The target was the biotin carboxyl carrier protein subunit of acetyl-CoA carboxylase from Bacillaceae.

Target sequence: MNYEAPISGNVWKVLVEDGDHVQIGDVLIIMESMKMEIPIEATAEGTIKKVIASETDFVQESDIVIEMKD

Starting nanobody, numbered sequentially rather than by an antibody scheme: QVQLQESGGGLVMTGGSLRLSCAVSGRAANAPLLAWFRQAPGKEREFVSGMNTLYGSTYSADSVKDRFTISRDKTKNTVYLQMNSLKPEDTAVYYCAASLRLNYGGTFDESLFSYWGQGTQVTVSS

Structure prediction before any mutation:
């Protein structure tokens, strides 16, 4: 399972690391686009395999930002 | 393996001061919300003071807002509650809490917090 950027924009905050266990509703990344903060929240319980995006990155809509373990 | 561990509680006279500490480890070190709650005997747990770490903004309940101050030392991963002008009604067990969620309405609702310390007793005598 992967999390994708919902819109093009900057990665403002990354709140998780590789190996972290997350629960539904946890904020993983906060993006900034057009002066709006757009959180990417966990939609399932799981363990993070790899945090792909870094703070200050510009990412495009649909870019993978987090890869989850299964 | 998130741990929050409170310390600094004790017995203090009315008008006195205490500083509570909360050692934060694991996932809570990156928590967007940090807060202190308290529970007096026979009462429900209530919000005392909180911080949105993304903006550095702080909030306190009306009953304590001129007397209690939440702060944080990021380098030590420690959250503090400075309590001044203590009153007997401040007697309670004080809990440090962390949330990996956002408070979109700006409130520190207890249900947002998944990580809790075990509490430290503060007793204010006359």
């Amino acid at each position: 399972m992967n999390y994708e950027a919902p819109i093009s924009g900057n990665v403002w905050k990354v709140l998780v690391e590789d190996g972290d266990h997350v629960q539904i509703g946890d904020v993983l990344i906060i993006m900034e686009s057009m002066k709006m903060e757009i959180p990417i929240e966990a939609t399932a319980e799981g363990t993070i395999k790899k945090v792909i995006a870094s703070e200050t990155d510009f990412v495009q809509e649909s870019d993978i930002v987090i890869e989850m373990k299964d | 393996q998130v741990q929050l561990q409170e310390s600094g509680g004790g017995l203090v006279m009315t008008g006195g001061s205490l500083r509570l500490s909360c050692a934060v480890s694991g996932r809570a070190a990156n928590a967007p919300l940090l807060a202190w709650f308290r529970q007096a005997p026979g009462k429900e747990r209530e919000f005392v003071s909180g911080m949105n770490t993304l903006y550095g903004s702080t909030y306190s309940a009306d009953s304590v807002k001129d007397r209690f101050t939440i702060s944080r030392d990021k380098t030590k991963n420690t959250v503090y509650l400075q309590m001044n002008s203590l009153k007997p009604e401040d007697t309670a067990v004080y809990y440090c809490a962390a949330s990996l969620r956002l408070n979109y309405g700006g409130t520190f609702d207890e249900s947002l917090f998944s990580y809790w310390g075990q509490g430290t007793q503060v007793t204010v005598s006359s």

All structures and outcomes described here were computed predictions, and none was measured in an assay.

## Design 1: R27S, Y55K, R101H

In the starting nanobody, Arg27 (CDR1) formed salt bridges with target Asp20 and Asp26, Tyr55 (CDR2) lay against target Trp12, and Arg101 (CDR3) hydrogen-bonded to the backbone of target Ile24. With R27S, Y55K and R101H applied, the starting design remained the better predicted binder. The variant could not be placed reliably on the target, and the effects of its mutations could not be separated.

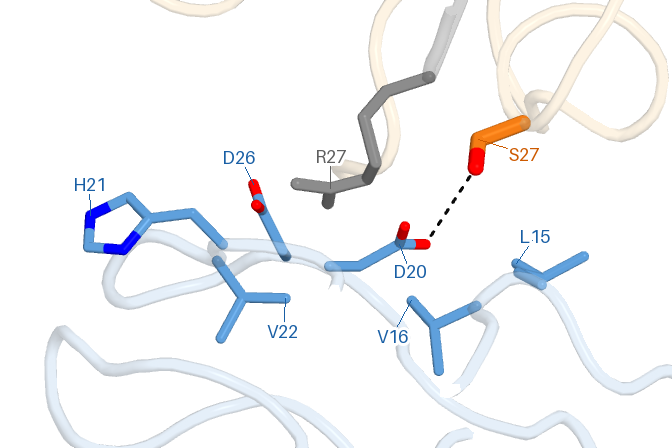
R27S near target Asp20, His21 and Asp26, with the old side chain in gray, the new one in orange and target residues in blue. Here and below, any dashes link polar atoms that lie close in one sampled model; only those that persist from model to model count as bonds in the text.

## Design 2: A29R

Binder Ala29, in CDR1, had no stable contact with the target. The A29R variant seemed, in the prediction, to bind more strongly and became the best design so far. Arg29 found no lasting partner either, and binder Arg27 lost its salt bridge to target Asp20, so contacts did not explain the gain. Longer-range attraction to the acidic target surface may have contributed.

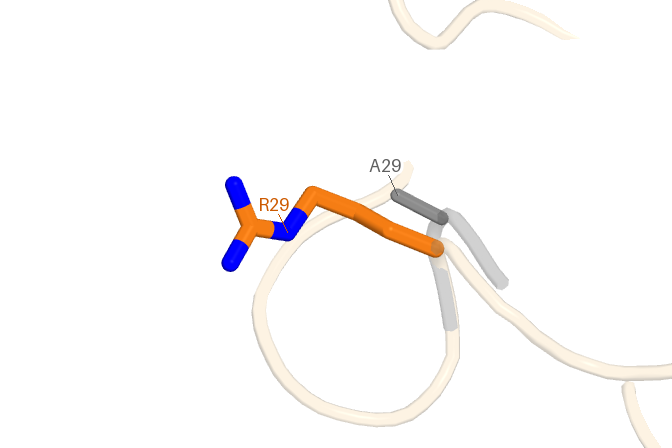
A29R, with no target residue close enough to be drawn.

## Design 3: L54I

Binder Leu54, in CDR2, rested on target Lys13 and Ile30. L54I was expected to leave binding about the same and was not kept. Isoleucine touched target Trp12, Leu15 and Ile30, suggesting that this largely hydrophobic patch accepted either isomer.

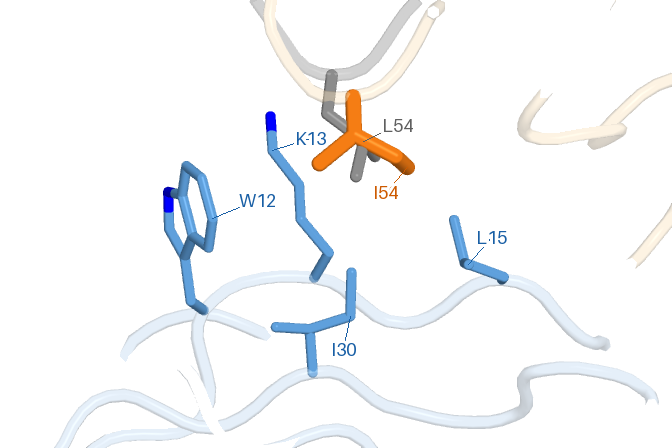
L54I beside target Trp12, Lys13, Leu15 and Ile30.

## Design 4: L100I

Binder Leu100, in CDR3, lay against target Asp26 and shared a backbone hydrogen bond with target Val27. Once L100I was made, the best design so far was by far the better predicted binder. No reliable bound arrangement emerged. Isoleucine branches at its β-carbon, next to the main chain, and may have disturbed the backbone pairing.

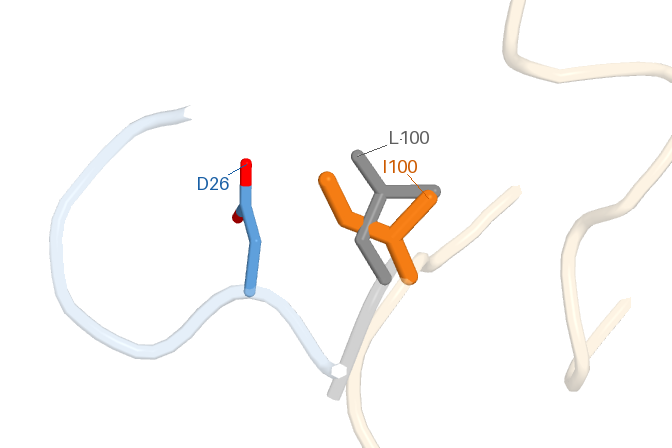
L100I beside target Asp26.

## Design 5: Y55I

In the best design so far, Tyr55 contacted target Trp12 and Glu37 and hydrogen-bonded to the latter. The Y55I variant appeared to bind less strongly in the model and was set aside. Isoleucine only grazed Glu37, probably because it lacked the reach of the ring and its hydroxyl group.

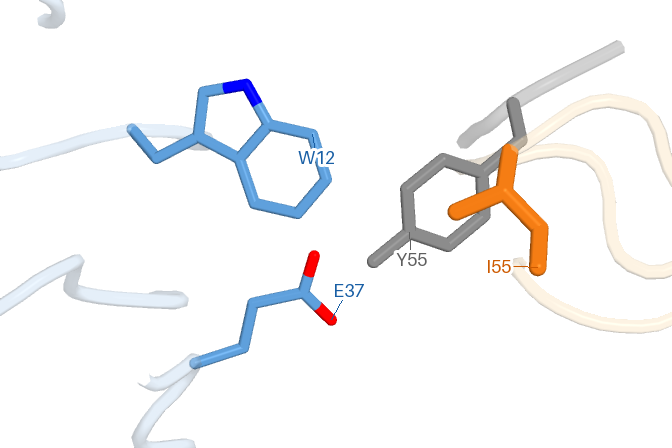
Y55I beside target Trp12 and Glu37.

## Design 6: R29E

Binder Arg29 had no persistent partner on the target. R29E was expected to weaken binding greatly and was discarded. The modelled complex was too uncertain to assign contacts. Repulsion from acidic target residues such as Glu17 and Asp20 was a plausible cause, consistent with the earlier gain from arginine.

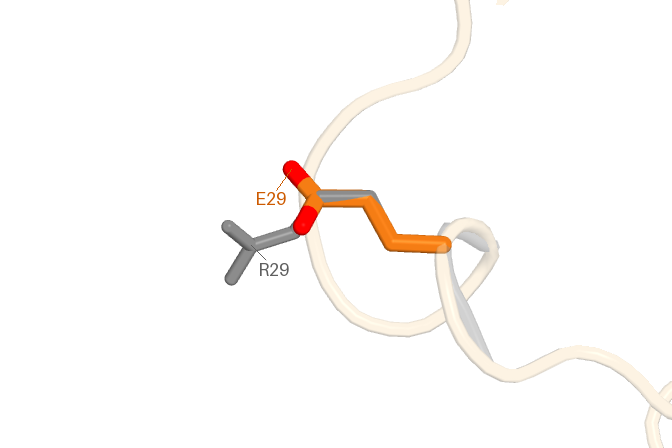
R29E laid onto the earlier design's pose, with no target residue close enough to be drawn.

## Design 7: N30F, L54A, Y55F

Binder Asn30 touched target Leu15, while binder Leu54 contacted target Lys13 and Ile30, and binder Tyr55 met target Trp12 and Glu37. After N30F, L54A and Y55F, the best design so far kept a wide lead in predicted binding. The variant had no dependable placement. Added bulk at position 30, reduced packing at 54 or the missing hydroxyl at 55 could each have contributed.

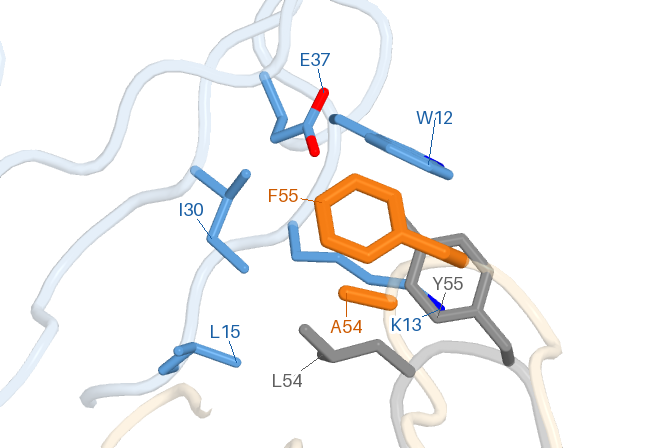
L54A and Y55F near target Trp12, Lys13, Ile30 and Glu37.

## Design 8: Y55V

Binder Tyr55 leaned on target Trp12 and hydrogen-bonded to target Glu37. The Y55V variant seemed a weaker binder in the prediction and was dropped. Valine made no stable target contact, although binder Arg27 regained its salt bridge with target Asp20. As with isoleucine, a short aliphatic side chain apparently could not replace the phenol ring.

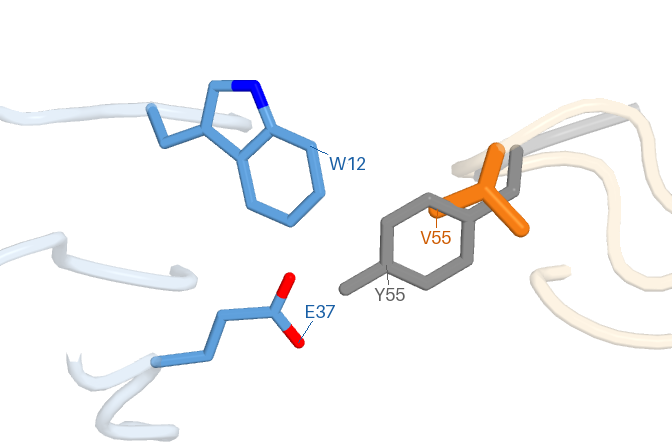
Y55V beside target Trp12 and Glu37.

## Design 9: L100G

Binder Leu100 contacted target Asp26 while its backbone paired with target Val27. L100G was expected to improve binding greatly and was carried forward with A29R.

Glycine kept the backbone bond without the Asp26 packing, and the CDR1 contacts shifted. Binder Arg27 traded target Asp20 and His21 for Val16 and the Val27 backbone, and binder Arg29 gained a salt bridge with target Asp20. Binder Leu102 lost contact with target Pro39. Glycine's flexibility may have let the loops settle more favorably.

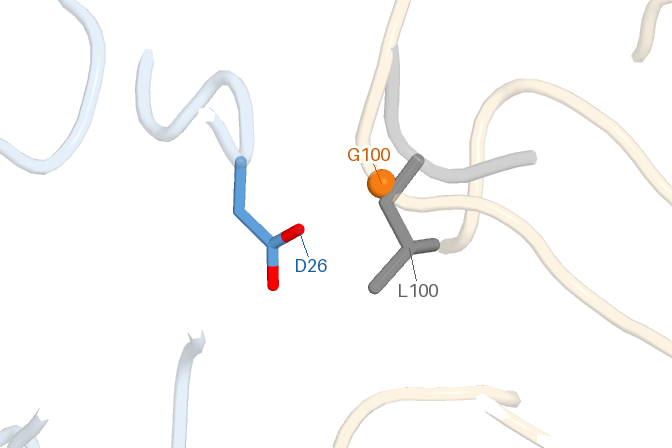
L100G beside target Asp26.

## Design 10: R27A, L54F, G100T

Binder Arg27 engaged target Val16, Asp26 and the backbones of Leu15 and Val27. Binder Leu54 touched target Ile30, and binder Gly100 paired with target Val27. With R27A, L54F and G100T in place, the best design so far was predicted to remain much the stronger binder. The variant's position on the target was unresolved. Loss of the arginine and β-branching at position 100 were both plausible causes, but no mutation was isolated.

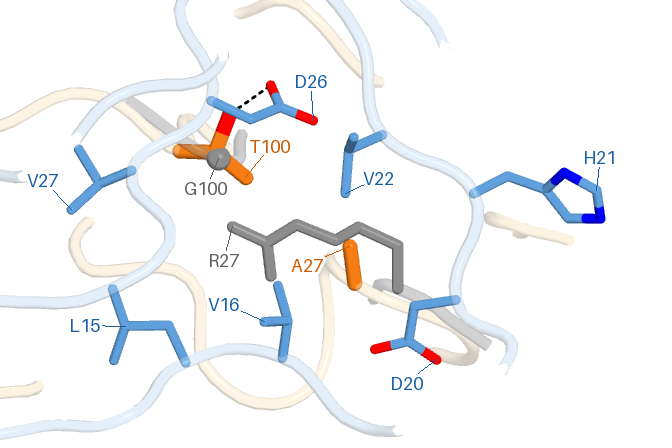
R27A and G100T near target Leu15, Val16, Asp26 and Val27.

## Design 11: N30D

Binder Asn30 rested on target Leu15 and hydrogen-bonded to target Glu17. The modelled N30D variant appeared to bind far less strongly and was rejected. Aspartate still touched Leu15 but placed a negative charge beside Glu17, and binder Arg29 lost its salt bridge to target Asp20. Replacing a hydrogen-bond donor with a repelling charge probably outweighed a new bond from binder Ser114 to target Gln23.

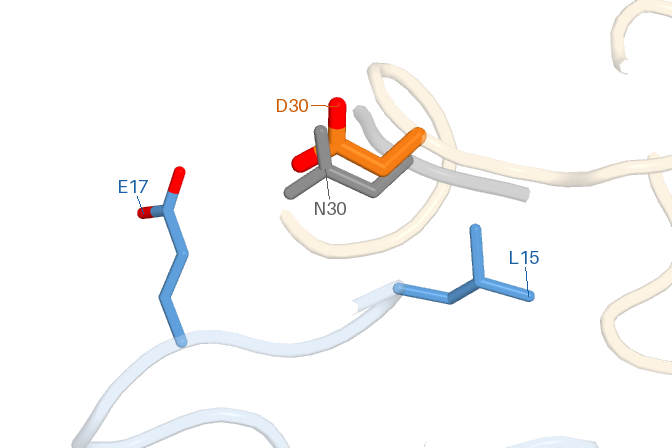
N30D beside target Leu15 and Glu17.

## Design 12: R101Y

Binder Arg101 hydrogen-bonded to the backbone of target Ile24 and lay over target Gly25. R101Y was expected to weaken binding sharply and was not retained. Tyrosine preserved both interactions and also touched target Asp26, while binder Leu54 regained target Lys13, so contacts did not account for the loss. Removing a positive charge near Asp26 may have mattered more.

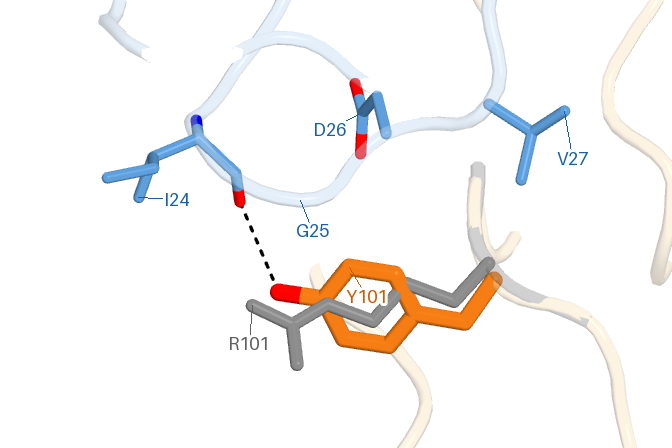
R101Y beside target Ile24, Gly25, Asp26 and Val27.

## Design 13: L54Y, Y55G, Y115K

Binder Leu54 touched target Ile30, binder Tyr55 engaged target Trp12 and Glu37, and binder Tyr115 (CDR3) hydrogen-bonded to target Asp26. After L54Y, Y55G and Y115K, the best design so far stayed far ahead in predicted binding. Tyr54 reached target Trp12, Lys13 and Ile30, but Gly55 and Lys115 held no lasting contacts, and binder Arg29 lost its salt bridge. Removing Tyr55 probably contributed, given the single mutations there, although its share was unknown.

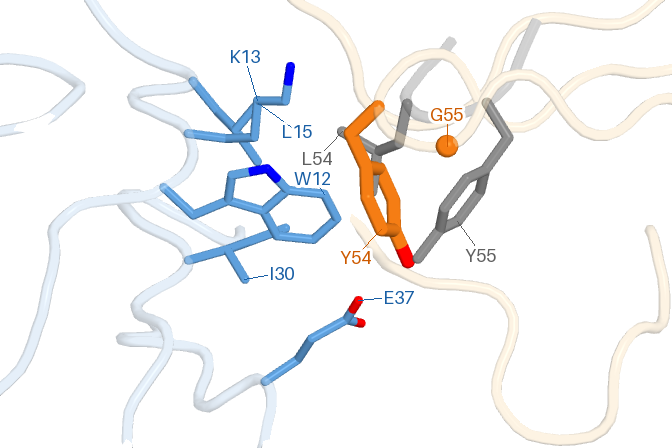
L54Y and Y55G near target Trp12, Lys13, Ile30 and Glu37.

## Design 14: G100S

Binder Gly100 met the target through its backbone bond with target Val27. The G100S variant seemed to bind less strongly in the model and was not kept. Serine retained that bond and touched target Asp26. Binder Arg27 returned from target Leu15, Val16 and Val27 to Asp20 and His21, and binder Leu102 regained target Pro39. Serine may have sacrificed flexibility while adding little useful packing.

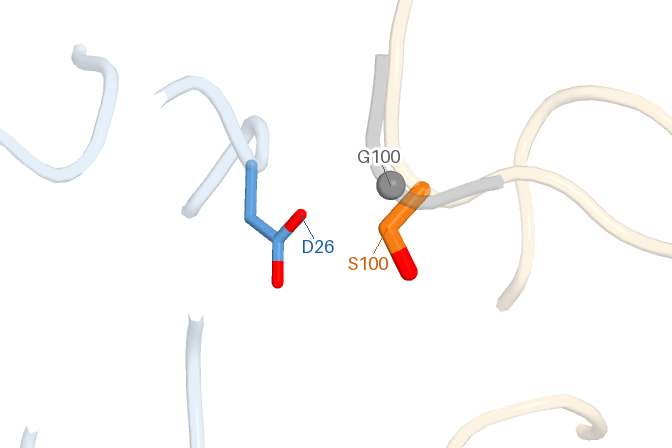
G100S beside target Asp26.

## Design 15: L54I, G100F, Y115V

Binder Leu54 contacted target Ile30, while binder Gly100 and Tyr115 hydrogen-bonded to target Val27 and Asp26, respectively. Together, L54I, G100F and Y115V were expected to improve binding, and all three were carried forward with A29R.

Ile54 spread across target Trp12, Lys13, Leu15 and Ile30. Phe100 kept the backbone bond and lay against target Asp26, whereas Val115 had no stable contact. Binder Arg27 shifted to target Asp20, His21 and Val22, much as it had with G100S, so that shift was not decisive by itself. Broader packing may have helped, but no single mutation could be credited, and L54I alone had earlier been neutral.

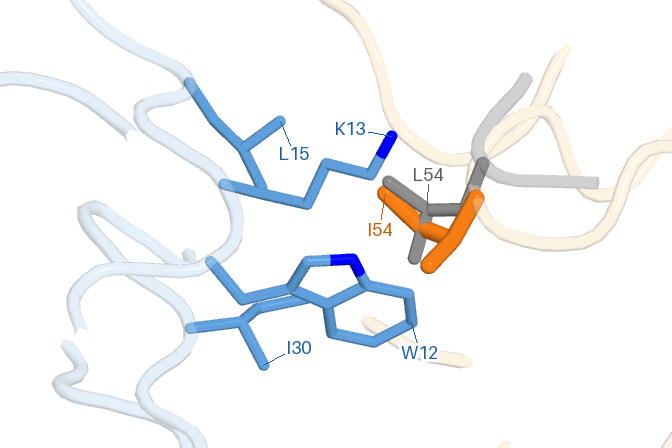
L54I among target Trp12, Lys13, Leu15 and Ile30.

## Design 16: I54N, Y55F, R101K

Binder Ile54 covered the target's hydrophobic patch, while binder Tyr55 and Arg101 hydrogen-bonded to target Glu37 and the Ile24 backbone, respectively. With I54N, Y55F and R101K applied, the best design so far remained much the better predicted binder. Asn54 lost target Leu15 and Ile30, Phe55 kept its packing without the hydrogen bond, and Lys101 exchanged the Ile24 bond for a salt bridge with target Asp26. Any of these losses could have contributed.

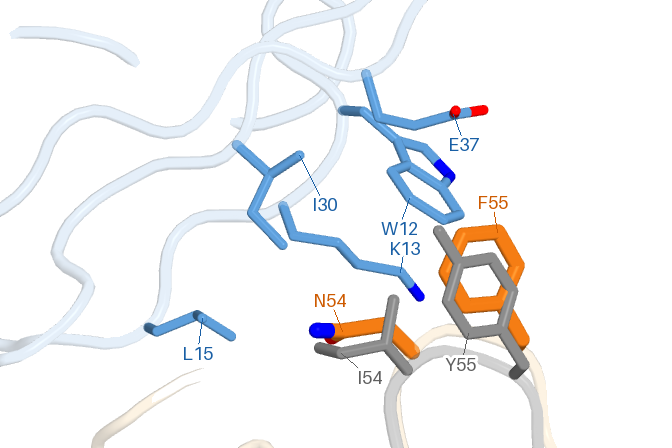
I54N and Y55F near target Trp12, Leu15, Ile30 and Glu37.

## Design 17: R27Y

Binder Arg27 touched target Asp20 and Val22, bonded to the target His21 backbone and formed a salt bridge with target Asp26. The R27Y variant appeared far weaker in predicted binding and was discarded. Tyrosine retained only the Asp20 contact, and binder Tyr104 lost its hydrogen bond to target Glu41. A neutral ring probably could not replace the charged guanidinium group at this acidic site.

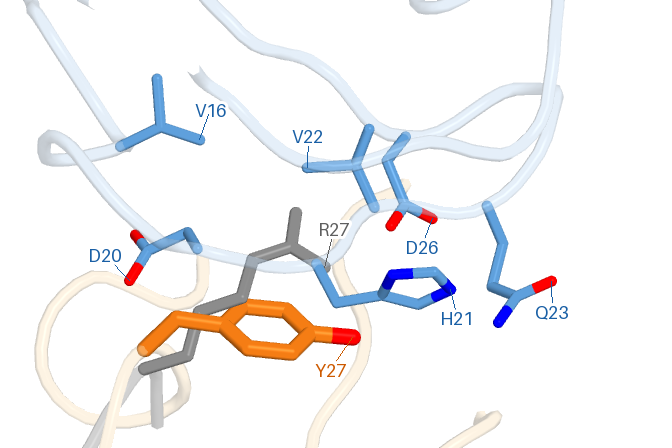
R27Y near target Asp20, His21, Val22 and Asp26.

## Design 18: R29I

In the best design so far, Arg29 formed a salt bridge with target Glu17. R29I was expected to weaken binding and was not adopted. Isoleucine had no persistent partner, and binder Pro32 lost contact with target Leu15. This again suggested a preference for positive charge at position 29.

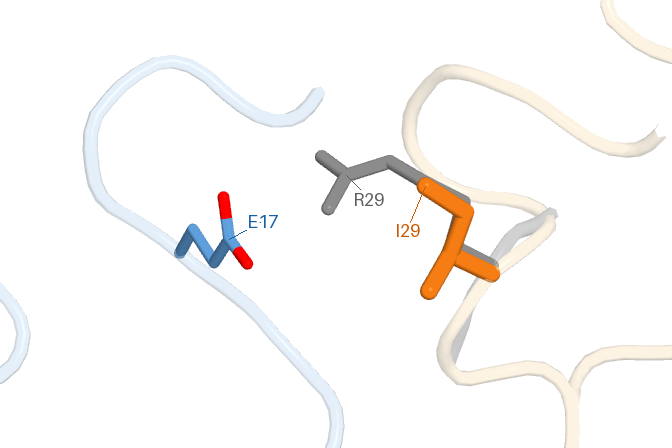
R29I beside target Glu17.

## Design 19: Y104D

Binder Tyr104, in CDR3, hydrogen-bonded to target Glu41. With Y104D, the best design so far was roughly matched in predicted binding, and tyrosine was retained. Aspartate made no stable target contact, which suggested that the hydrogen bond had contributed little.

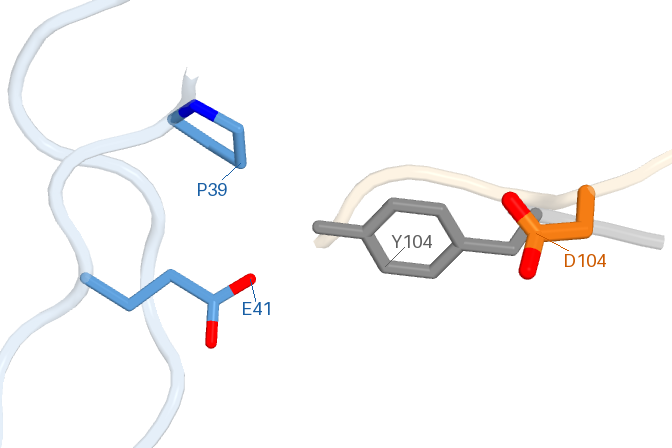
Y104D beside target Pro39 and Glu41.

## Final design and target preferences

Design 15 was the best overall, carrying A29R, L54I, L100F and Y115V relative to the start. It was predicted to bind far better than the starting nanobody, and its interface was modelled with confidence.

Final sequence: QVQLQESGGGLVMTGGSLRLSCAVSGRARNAPLLAWFRQAPGKEREFVSGMNTIYGSTYSADSVKDRFTISRDKTKNTVYLQMNSLKPEDTAVYYCAASFRLNYGGTFDESLFSVWGQGTQVTVSS

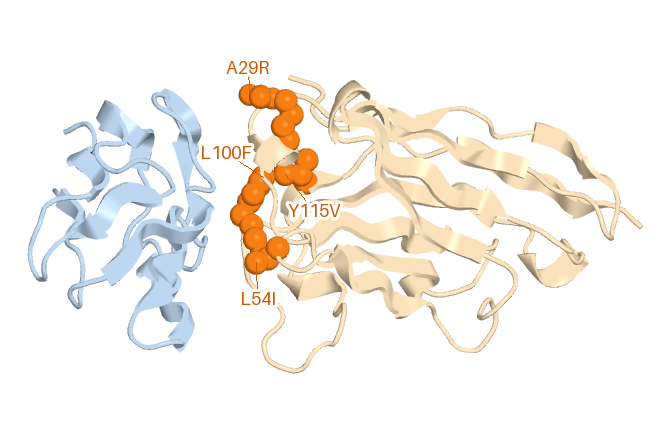
The final complex, with the target in pale blue, the binder in pale orange and side chains that differ from the start as orange spheres.

The predictions favored positive charge and hydrogen-bond donors facing the target's acidic surface around Glu17, Asp20 and Asp26. On the binder, this meant arginine at positions 27, 29 and 101, and asparagine at 30. At the patch formed by target Trp12, Leu15 and Ile30, they favored leucine or isoleucine at binder position 54, beside a tyrosine at 55 that reached both target Trp12 and Glu37.

Binder position 100 paired with the backbone of target Val27, and fared best as glycine or, alongside L54I and Y115V, as phenylalanine. Binder Pro32 and Leu102 supplied hydrophobic contacts but were never varied, while the hydrogen bonds from binder Tyr104 and Tyr115 appeared dispensable in the final background.

The predictions disfavored acidic residues at binder positions 29 and 30, tyrosine in place of arginine at 27 or 101, short aliphatic side chains at 55, and isoleucine at 100, where serine also fell short of glycine.